The target was the uncharacterized protein MJ0754 from Methanocaldococcus jannaschii.

Target sequence: MLEYISSLPKQPISEEEKEGLIEMREEEKLARDVYLTLYNKWKLQIFKNIAESEQTHMDAVKYLLEKYNIPDPVKNDSIGVFSNPKFEELYKKLVEKGDKSEVDALKVGATIEDLDIADLEKWINKTDNEDIKFVYENLMKGSRNHMRAFVRMLNNYGSNYTPQYISKEEYEEIISSSTERGMNR

Starting nanobody, numbered sequentially along the chain: EVQLVESGGGLVQPGGSLTLSCAASGFLFSAREVAWYRQAPGKKRELVAGILRGEFSLYMDSVKGRFTISRDNAKNSVYLQMNSLRAEDTAVYYCAASEGSFLGPPDYWGQGTLVTVSS

Predicted complex (target, then binder):
Amino acid sequence: MLEYISSLPKQPISEEEKEGLIEMREEEKLARDVYLTLYNKWKLQIFKNIAESEQTHMDAVKYLLEKYNIPDPVKNDSIGVFSNPKFEELYKKLVEKGDKSEVDALKVGATIEDLDIADLEKWINKTDNEDIKFVYENLMKGSRNHMRAFVRMLNNYGSNYTPQYISKEEYEEIISSSTERGMNR
Amino acid sequence: EVQLVESGGGLVQPGGSLTLSCAASGFLFSAREVAWYRQAPGKKRELVAGILRGEFSLYMDSVKGRFTISRDNAKNSVYLQMNSLRAEDTAVYYCAASEGSFLGPPDYWGQGTLVTVSS
Repeated sequence: MLEYISSLPKQPISEEEKEGLIEMREEEKLARDVYLTLYNKWKLQIFKNIAESEQTHMDAVKYLLEKYNIPDPVKNDSIGVFSNPKFEELYKKLVEKGDKSEVDALKVGATIEDLDIADLEKWINKTDNEDIKFVYENLMKGSRNHMRAFVRMLNNYGSNYTPQYISKEEYEEIISSSTERGMNR
Repeated sequence: EVQLVESGGGLVQPGGSLTLSCAASGFLFSAREVAWYRQAPGKKRELVAGILRGEFSLYMDSVKGRFTISRDNAKNSVYLQMNSLRAEDTAVYYCAASEGSFLGPPDYWGQGTLVTVSS
């Protein structure tokens, strides 16, 4: 992934595109940190596996921040530490909800992937840069796969998830299709 | 055309209360995350409270327990109930909405309503 990204042109970047990269850097960390926290509580392997994927996503966004000489908002990589307080407050709320039961933890996972897909769709539509589009598309592919995994696990627990951010139509398309392959997990 | 119109600002004594309202139009209100921000003189605009989709309301620490954000989808409106007001709450208050989640910068802003907390 990073080697391919380095082969793409470095195009002019707007302040809005920089804001998107800064947001997505901490948004991927939010996912990783929540999943690591819930893994420590429940020991469900899905959380550990997806947290590793979120680390890969964080690294891809970090590469873009470096490529465009944008200061990395992640100054402290510790779990639950964020520069933007919106992420810190949401981290606290999500881990509190996920601490209640394994079903609630899996619903938190689906919620994070749902939110992440919606935000990536927003930012993909605000950039013409090939490298940024490539990274966001791969992150979104990963998030669709994570959604499929969380929803399948919820179904095994006799539960379900109702989409909150993406449309019902997009959600149904995601969960009715198979795991996507490529440069992303 | 997206429009957000705040109202309810004014002068209030410390310890008093105000309710801010935001009327929204030009988009599917129930499908958007909405938030209140404020900007004190000489300071950056900062989040006060947000309503996320589903079951979450978020507050900055300085207003937790004093402010309550609420939403009425039938009226396309968002409210901020402000209690136990302090001089530090003096600011222009803005209603904001996002195309994505509220974690990013808002895409739409109202014109603002001034709240002055002064004895």

Nothing here was measured: every structure and every effect on binding is a prediction.

The first mutant of the binder was Phe56→Tyr + Gly104→Ser. Phe56, in the CDR2 loop, lay against the target's Lys93 and Leu94, while the backbone of Gly104, in CDR3, hydrogen-bonded to target Lys86. The mutant was predicted to bind on par with the starting design, which remained the baseline. Ser104 added a hydrogen bond to target Glu23 and Tyr56 shifted onto target Lys97, but two salt bridges disappeared elsewhere, perhaps cancelling any benefit.

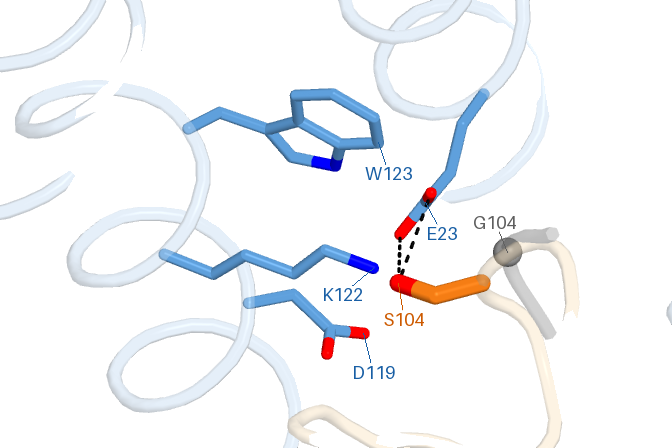
Gly104→Ser near Glu23, Asp119, Lys122 and Trp123, with the old side chain gray, the new one orange and target residues blue. Here and below, any dashes link polar atoms that lie close in one sampled model; the text goes by what most predictions agree on, which may be fewer bonds.

Phe102→Glu + Gly104→Asn changed two CDR3 residues whose backbones bonded to target Lys86, which Phe102 also leaned on. The swaps greatly weakened predicted binding. No reliable pose emerged, so contacts could not explain the loss.

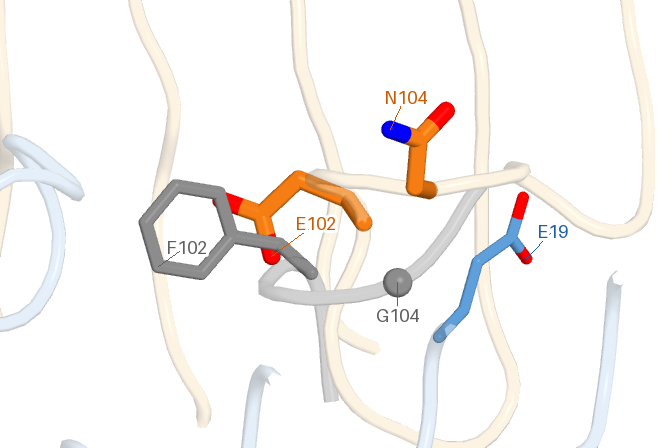
Phe102→Glu + Gly104→Asn near target Glu19, with the old binder overlaid on the new pose.

Next came Arg53→Tyr + Leu103→Asn. Arg53, in CDR2, touched target Gln164 and Tyr165, and Leu103, in CDR3, nestled among target Glu27, Lys86, Phe87, Leu90 and Leu115. Against the baseline, the prediction was far worse, and the binder's placement was uncertain. A polar asparagine probably suited that largely greasy pocket poorly, though either swap could have been responsible.

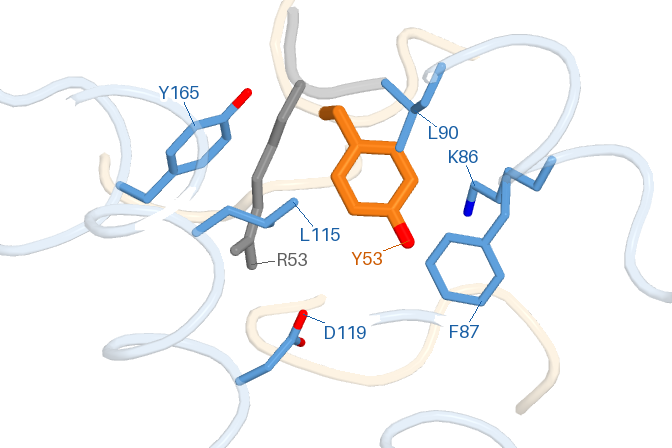
Arg53→Tyr with target Phe87, Leu90, Leu115 and Tyr165, the old binder overlaid on the new pose.

Gly54→Thr + Ser57→Thr altered two CDR2 residues that only grazed target Gln164 and Lys93, respectively. As I read the prediction, this was a gain for binding, and it became the baseline. Thr54 rested against target Gln164 and Tyr165, Thr57 stayed peripheral, and binder Phe56 reached target Leu90. Filling the space beside the glycine plausibly outweighed a lost salt bridge between binder Glu55 and target Lys97, although neither swap was tested alone.

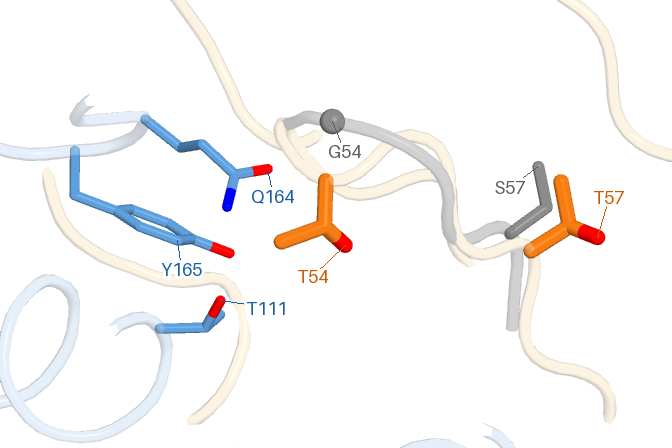
Gly54→Thr + Ser57→Thr with target Thr111, Gln164 and Tyr165.

Thr54→Val + Phe102→Ile replaced the threonine beside target Gln164 and Tyr165 and the ring on target Lys86. The modelled result was likely on par with the baseline, and was not kept. Val54 held the same neighbors and added target Thr111, while Ile102 kept the backbone bond but lost the packing. Apparently neither the hydroxyl at 54 nor the ring at 102 was essential.

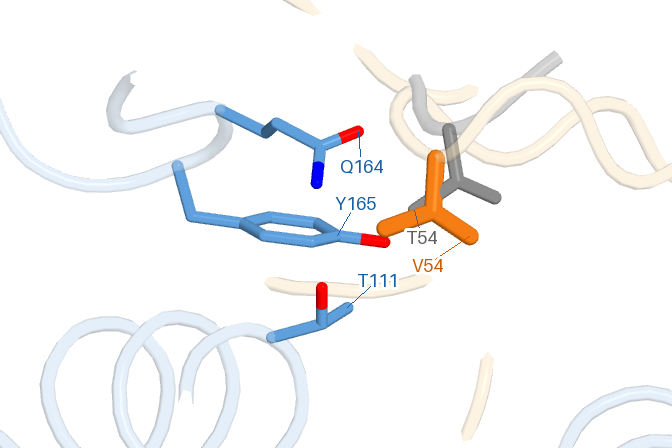
Thr54→Val with target Thr111, Gln164 and Tyr165.

Arg53→Tyr + Gly104→Glu changed residues that hydrogen-bonded to the backbone of target Tyr165 and to target Lys86, respectively. The pair sharply weakened computed binding and left no trustworthy pose. Glutamate may have been repelled by nearby target Glu23, but Tyr53 had now appeared in two large losses and was also a suspect.

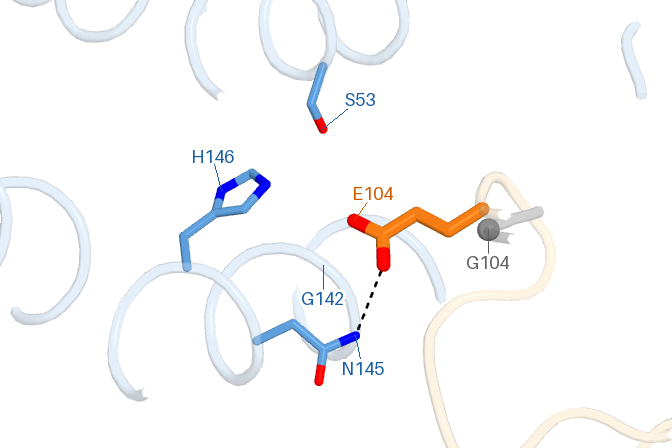
Gly104→Glu with target Ser53, Gly142, Asn145 and His146, the old binder overlaid on the new pose.

In Phe29→Leu + Gly100→Ala, the CDR1 phenylalanine had no consistent target contact, and the CDR3 glycine just brushed target Asp119 and Lys122. Compared with the baseline, this mutant was predicted to be better, and both swaps were carried forward. Ala100 now pressed against those two residues, although binder Asp107 lost its salt bridge to target Lys122. Leu29 still made no lasting contact, so the added methyl at 100 was the likelier, but unproven, cause.

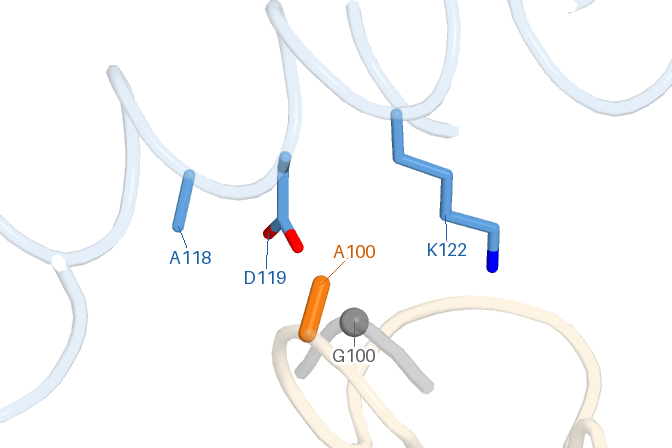
Gly100→Ala with target Ala118, Asp119 and Lys122.

Leu58→His + Ser101→Met involved two loops. In CDR2, Leu58 lay across target Glu89, Leu90 and Lys93. In CDR3, Ser101 touched target Leu115 and bonded to target Asp119 through both backbone and side chain. The outcome was a far poorer predicted binder, with no dependable pose. Methionine could not replace the serine's hydroxyl, which may have been part of the cost.

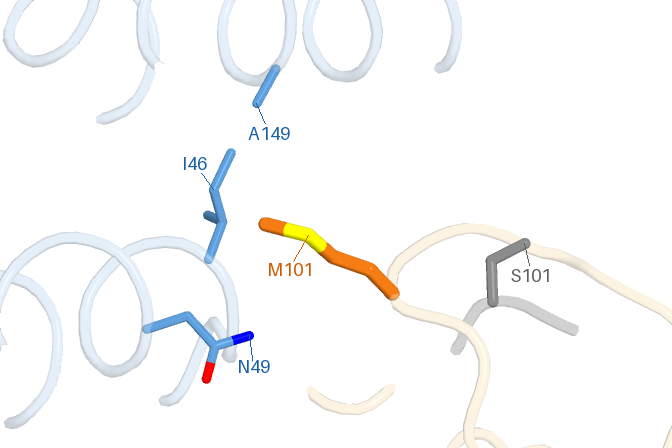
Ser101→Met with target Ile46, Asn49 and Ala149, the old binder overlaid on the new pose.

Leu58→Lys + Ser101→Tyr revisited the same contacts around target Leu90 and Asp119. These swaps severely weakened predicted binding, and the pose was again unresolved. Tyrosine may have been too bulky for the serine's niche, or lysine unwelcome beside target Lys93.

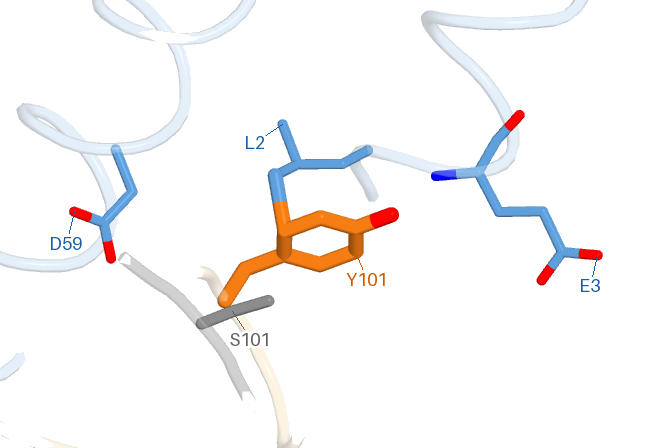
Ser101→Tyr with target Leu2, Glu3 and Asp59, the old binder overlaid on the new pose.

Thr54→Gly + Ala100→Gly removed one side chain from target Gln164 and Tyr165 and another from target Asp119 and Lys122. Set against the baseline, the prediction came out worse. Both patches of packing faded, though hydrogen bonds to target Gln164 formed and binder Asp107 regained its salt bridge. With Leu29 and Thr57 still present, this suggested that at least one of the two small side chains mattered.

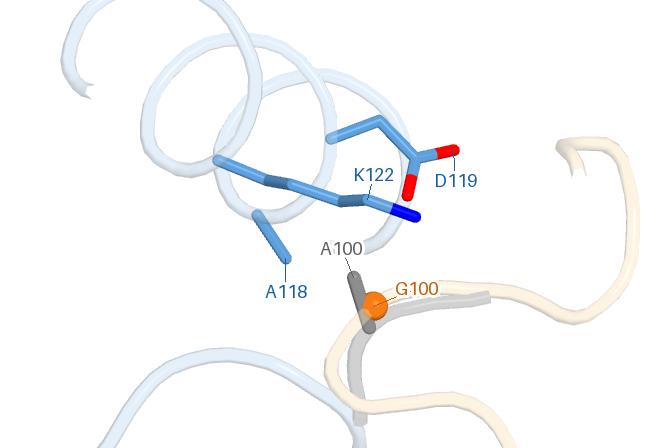
Ala100→Gly with target Ala118, Asp119 and Lys122.

Leu52→Val + Ser101→Asn shortened a CDR2 residue touching target Leu90 and enlarged the serine bonded to target Asp119. To my eye, the prediction showed a large loss for binding. Val52 no longer reached Leu90, and Asn101 kept a side-chain bond to Asp119 but lost the backbone one. Binder residues 54, 58 and 100 also shed contacts, suggesting that both loops sat less snugly.

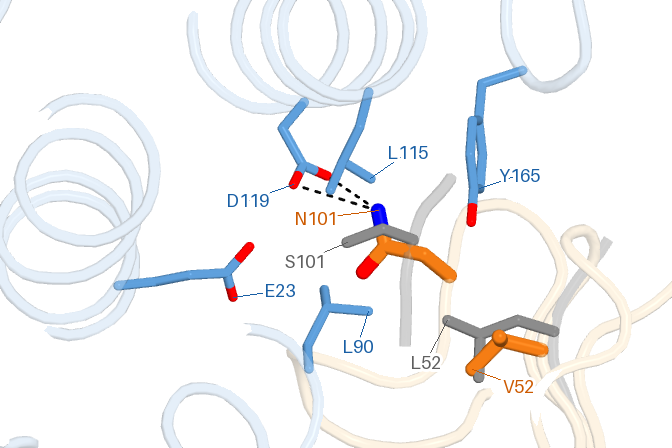
Leu52→Val + Ser101→Asn with target Leu90, Leu115, Asp119 and Tyr165.

Glu33→Tyr + Tyr59→Lys replaced a CDR1 residue hydrogen-bonded to target Tyr165 and a CDR2 residue that skimmed target Glu89. This was expected to be a much poorer binder than the baseline. With no credible pose, one could only guess that a bulky ring at 33 disrupted the bond to Tyr165.

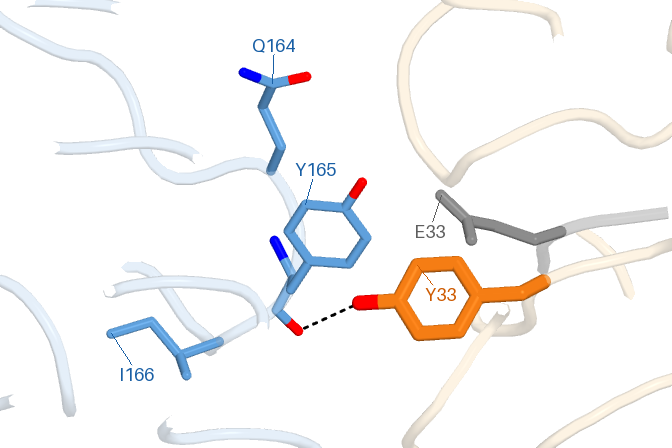
Glu33→Tyr with target Gln164, Tyr165 and Ile166.

Phe56→Gln + Leu58→Met changed two residues on one target helix, where Phe56 covered Leu90, Lys93, Leu94 and Lys97, and Leu58 met Glu89, Leu90 and Lys93. The swaps weakened modelled binding. Met58 kept the leucine's partners, whereas Gln56 hardly reached the helix, pointing to lost hydrophobic cover at 56 as the likelier reason.

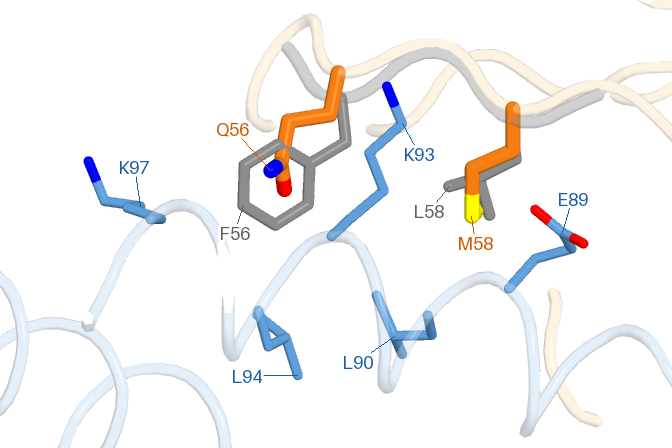
Phe56→Gln + Leu58→Met with target Glu89, Leu90, Lys93, Leu94 and Lys97.

Ala100→Gly + Ser101→Thr altered adjacent CDR3 residues, both touching target Asp119. Relative to the baseline, computed binding was worse. Thr101 preserved both hydrogen bonds and even reached target Tyr165, but Gly100 made only glancing contact. The missing alanine methyl may have explained the drop, though a cost from threonine's branching could not be excluded.

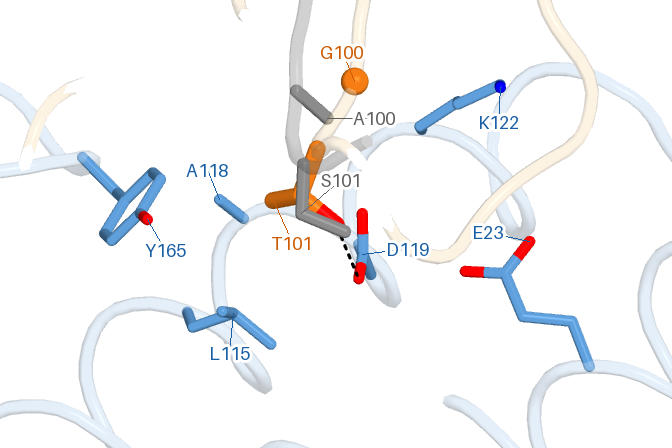
Ala100→Gly + Ser101→Thr with target Leu115, Asp119, Lys122 and Tyr165.

Phe56→Glu + Thr57→Tyr replaced the ring spanning target Leu90 to Lys97 and a threonine at the fringe of target Lys93. The way I see it, this was a loss for predicted binding. Glu56 formed a salt bridge with target Lys97, and Tyr57 stayed marginal. An ion pair, which competes with water, probably could not repay the lost packing.

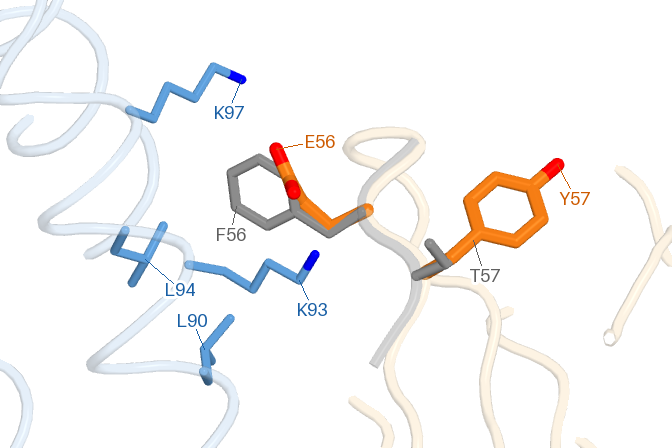
Phe56→Glu + Thr57→Tyr with target Leu90, Lys93, Leu94 and Lys97.

Glu33→Asp + Phe56→Ile shortened the acid bonded to target Tyr165 and exchanged that same ring for a branched hydrocarbon. The mutant was predicted to be a slightly better binder and became the baseline. Asp33 kept its hydrogen bond, and Ile56 still covered target Leu90, Lys93 and Lys97. Both swaps preserved the local chemistry, but the contacts did not clearly explain the small gain.

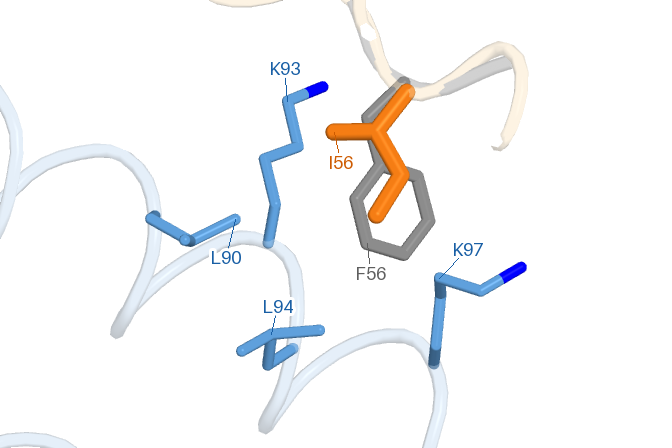
Phe56→Ile with target Leu90, Lys93, Leu94 and Lys97.

The best design overall carried Phe29→Leu + Glu33→Asp + Gly54→Thr + Phe56→Ile + Ser57→Thr + Gly100→Ala. It had a confidently modelled interface and was predicted to bind far better than the start.

Final sequence: EVQLVESGGGLVQPGGSLTLSCAASGFLLSARDVAWYRQAPGKKRELVAGILRTEITLYMDSVKGRFTISRDNAKNSVYLQMNSLRAEDTAVYYCAASEASFLGPPDYWGQGTLVTVSS

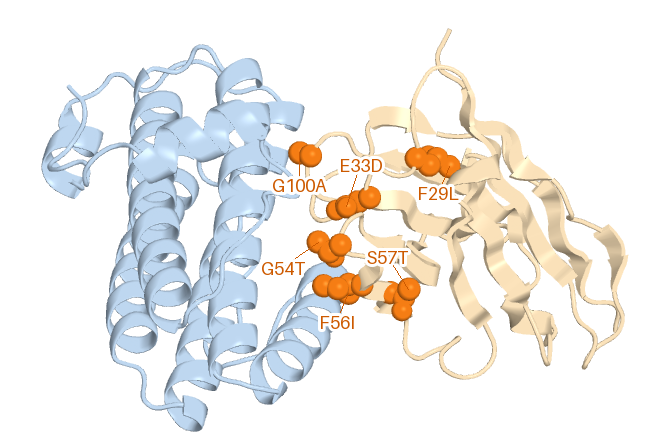
The final complex, with the target pale blue, the binder pale orange and side chains that differ from the start as orange spheres.

In the binder's CDR3, the predictions favored alanine at 100 against target Asp119 and Lys122, serine at 101 bonded to Asp119, and leucine at 103 beside target Phe87 and Leu90. Binder positions 102 and 104 held target Lys86 through their backbones, accepting phenylalanine or isoleucine at 102 and glycine or serine at 104.

Around target Gln164 and Tyr165, they favored a binder with an acid at 33, arginine at 53 and a small branched residue at 54. Along the target's Leu90 helix, they favored hydrophobic side chains, with isoleucine or phenylalanine at binder position 56 and the leucines retained at 52 and 58.

They disfavored binders with glutamine or glutamate at 56, larger residues at 101, polar replacements at 58, 102 or 103, tyrosine at 33 or 53, asparagine or glutamate at 104, or a return to glycine at 54 and 100. Because every swap came with a partner, each of these preferences remained an inference.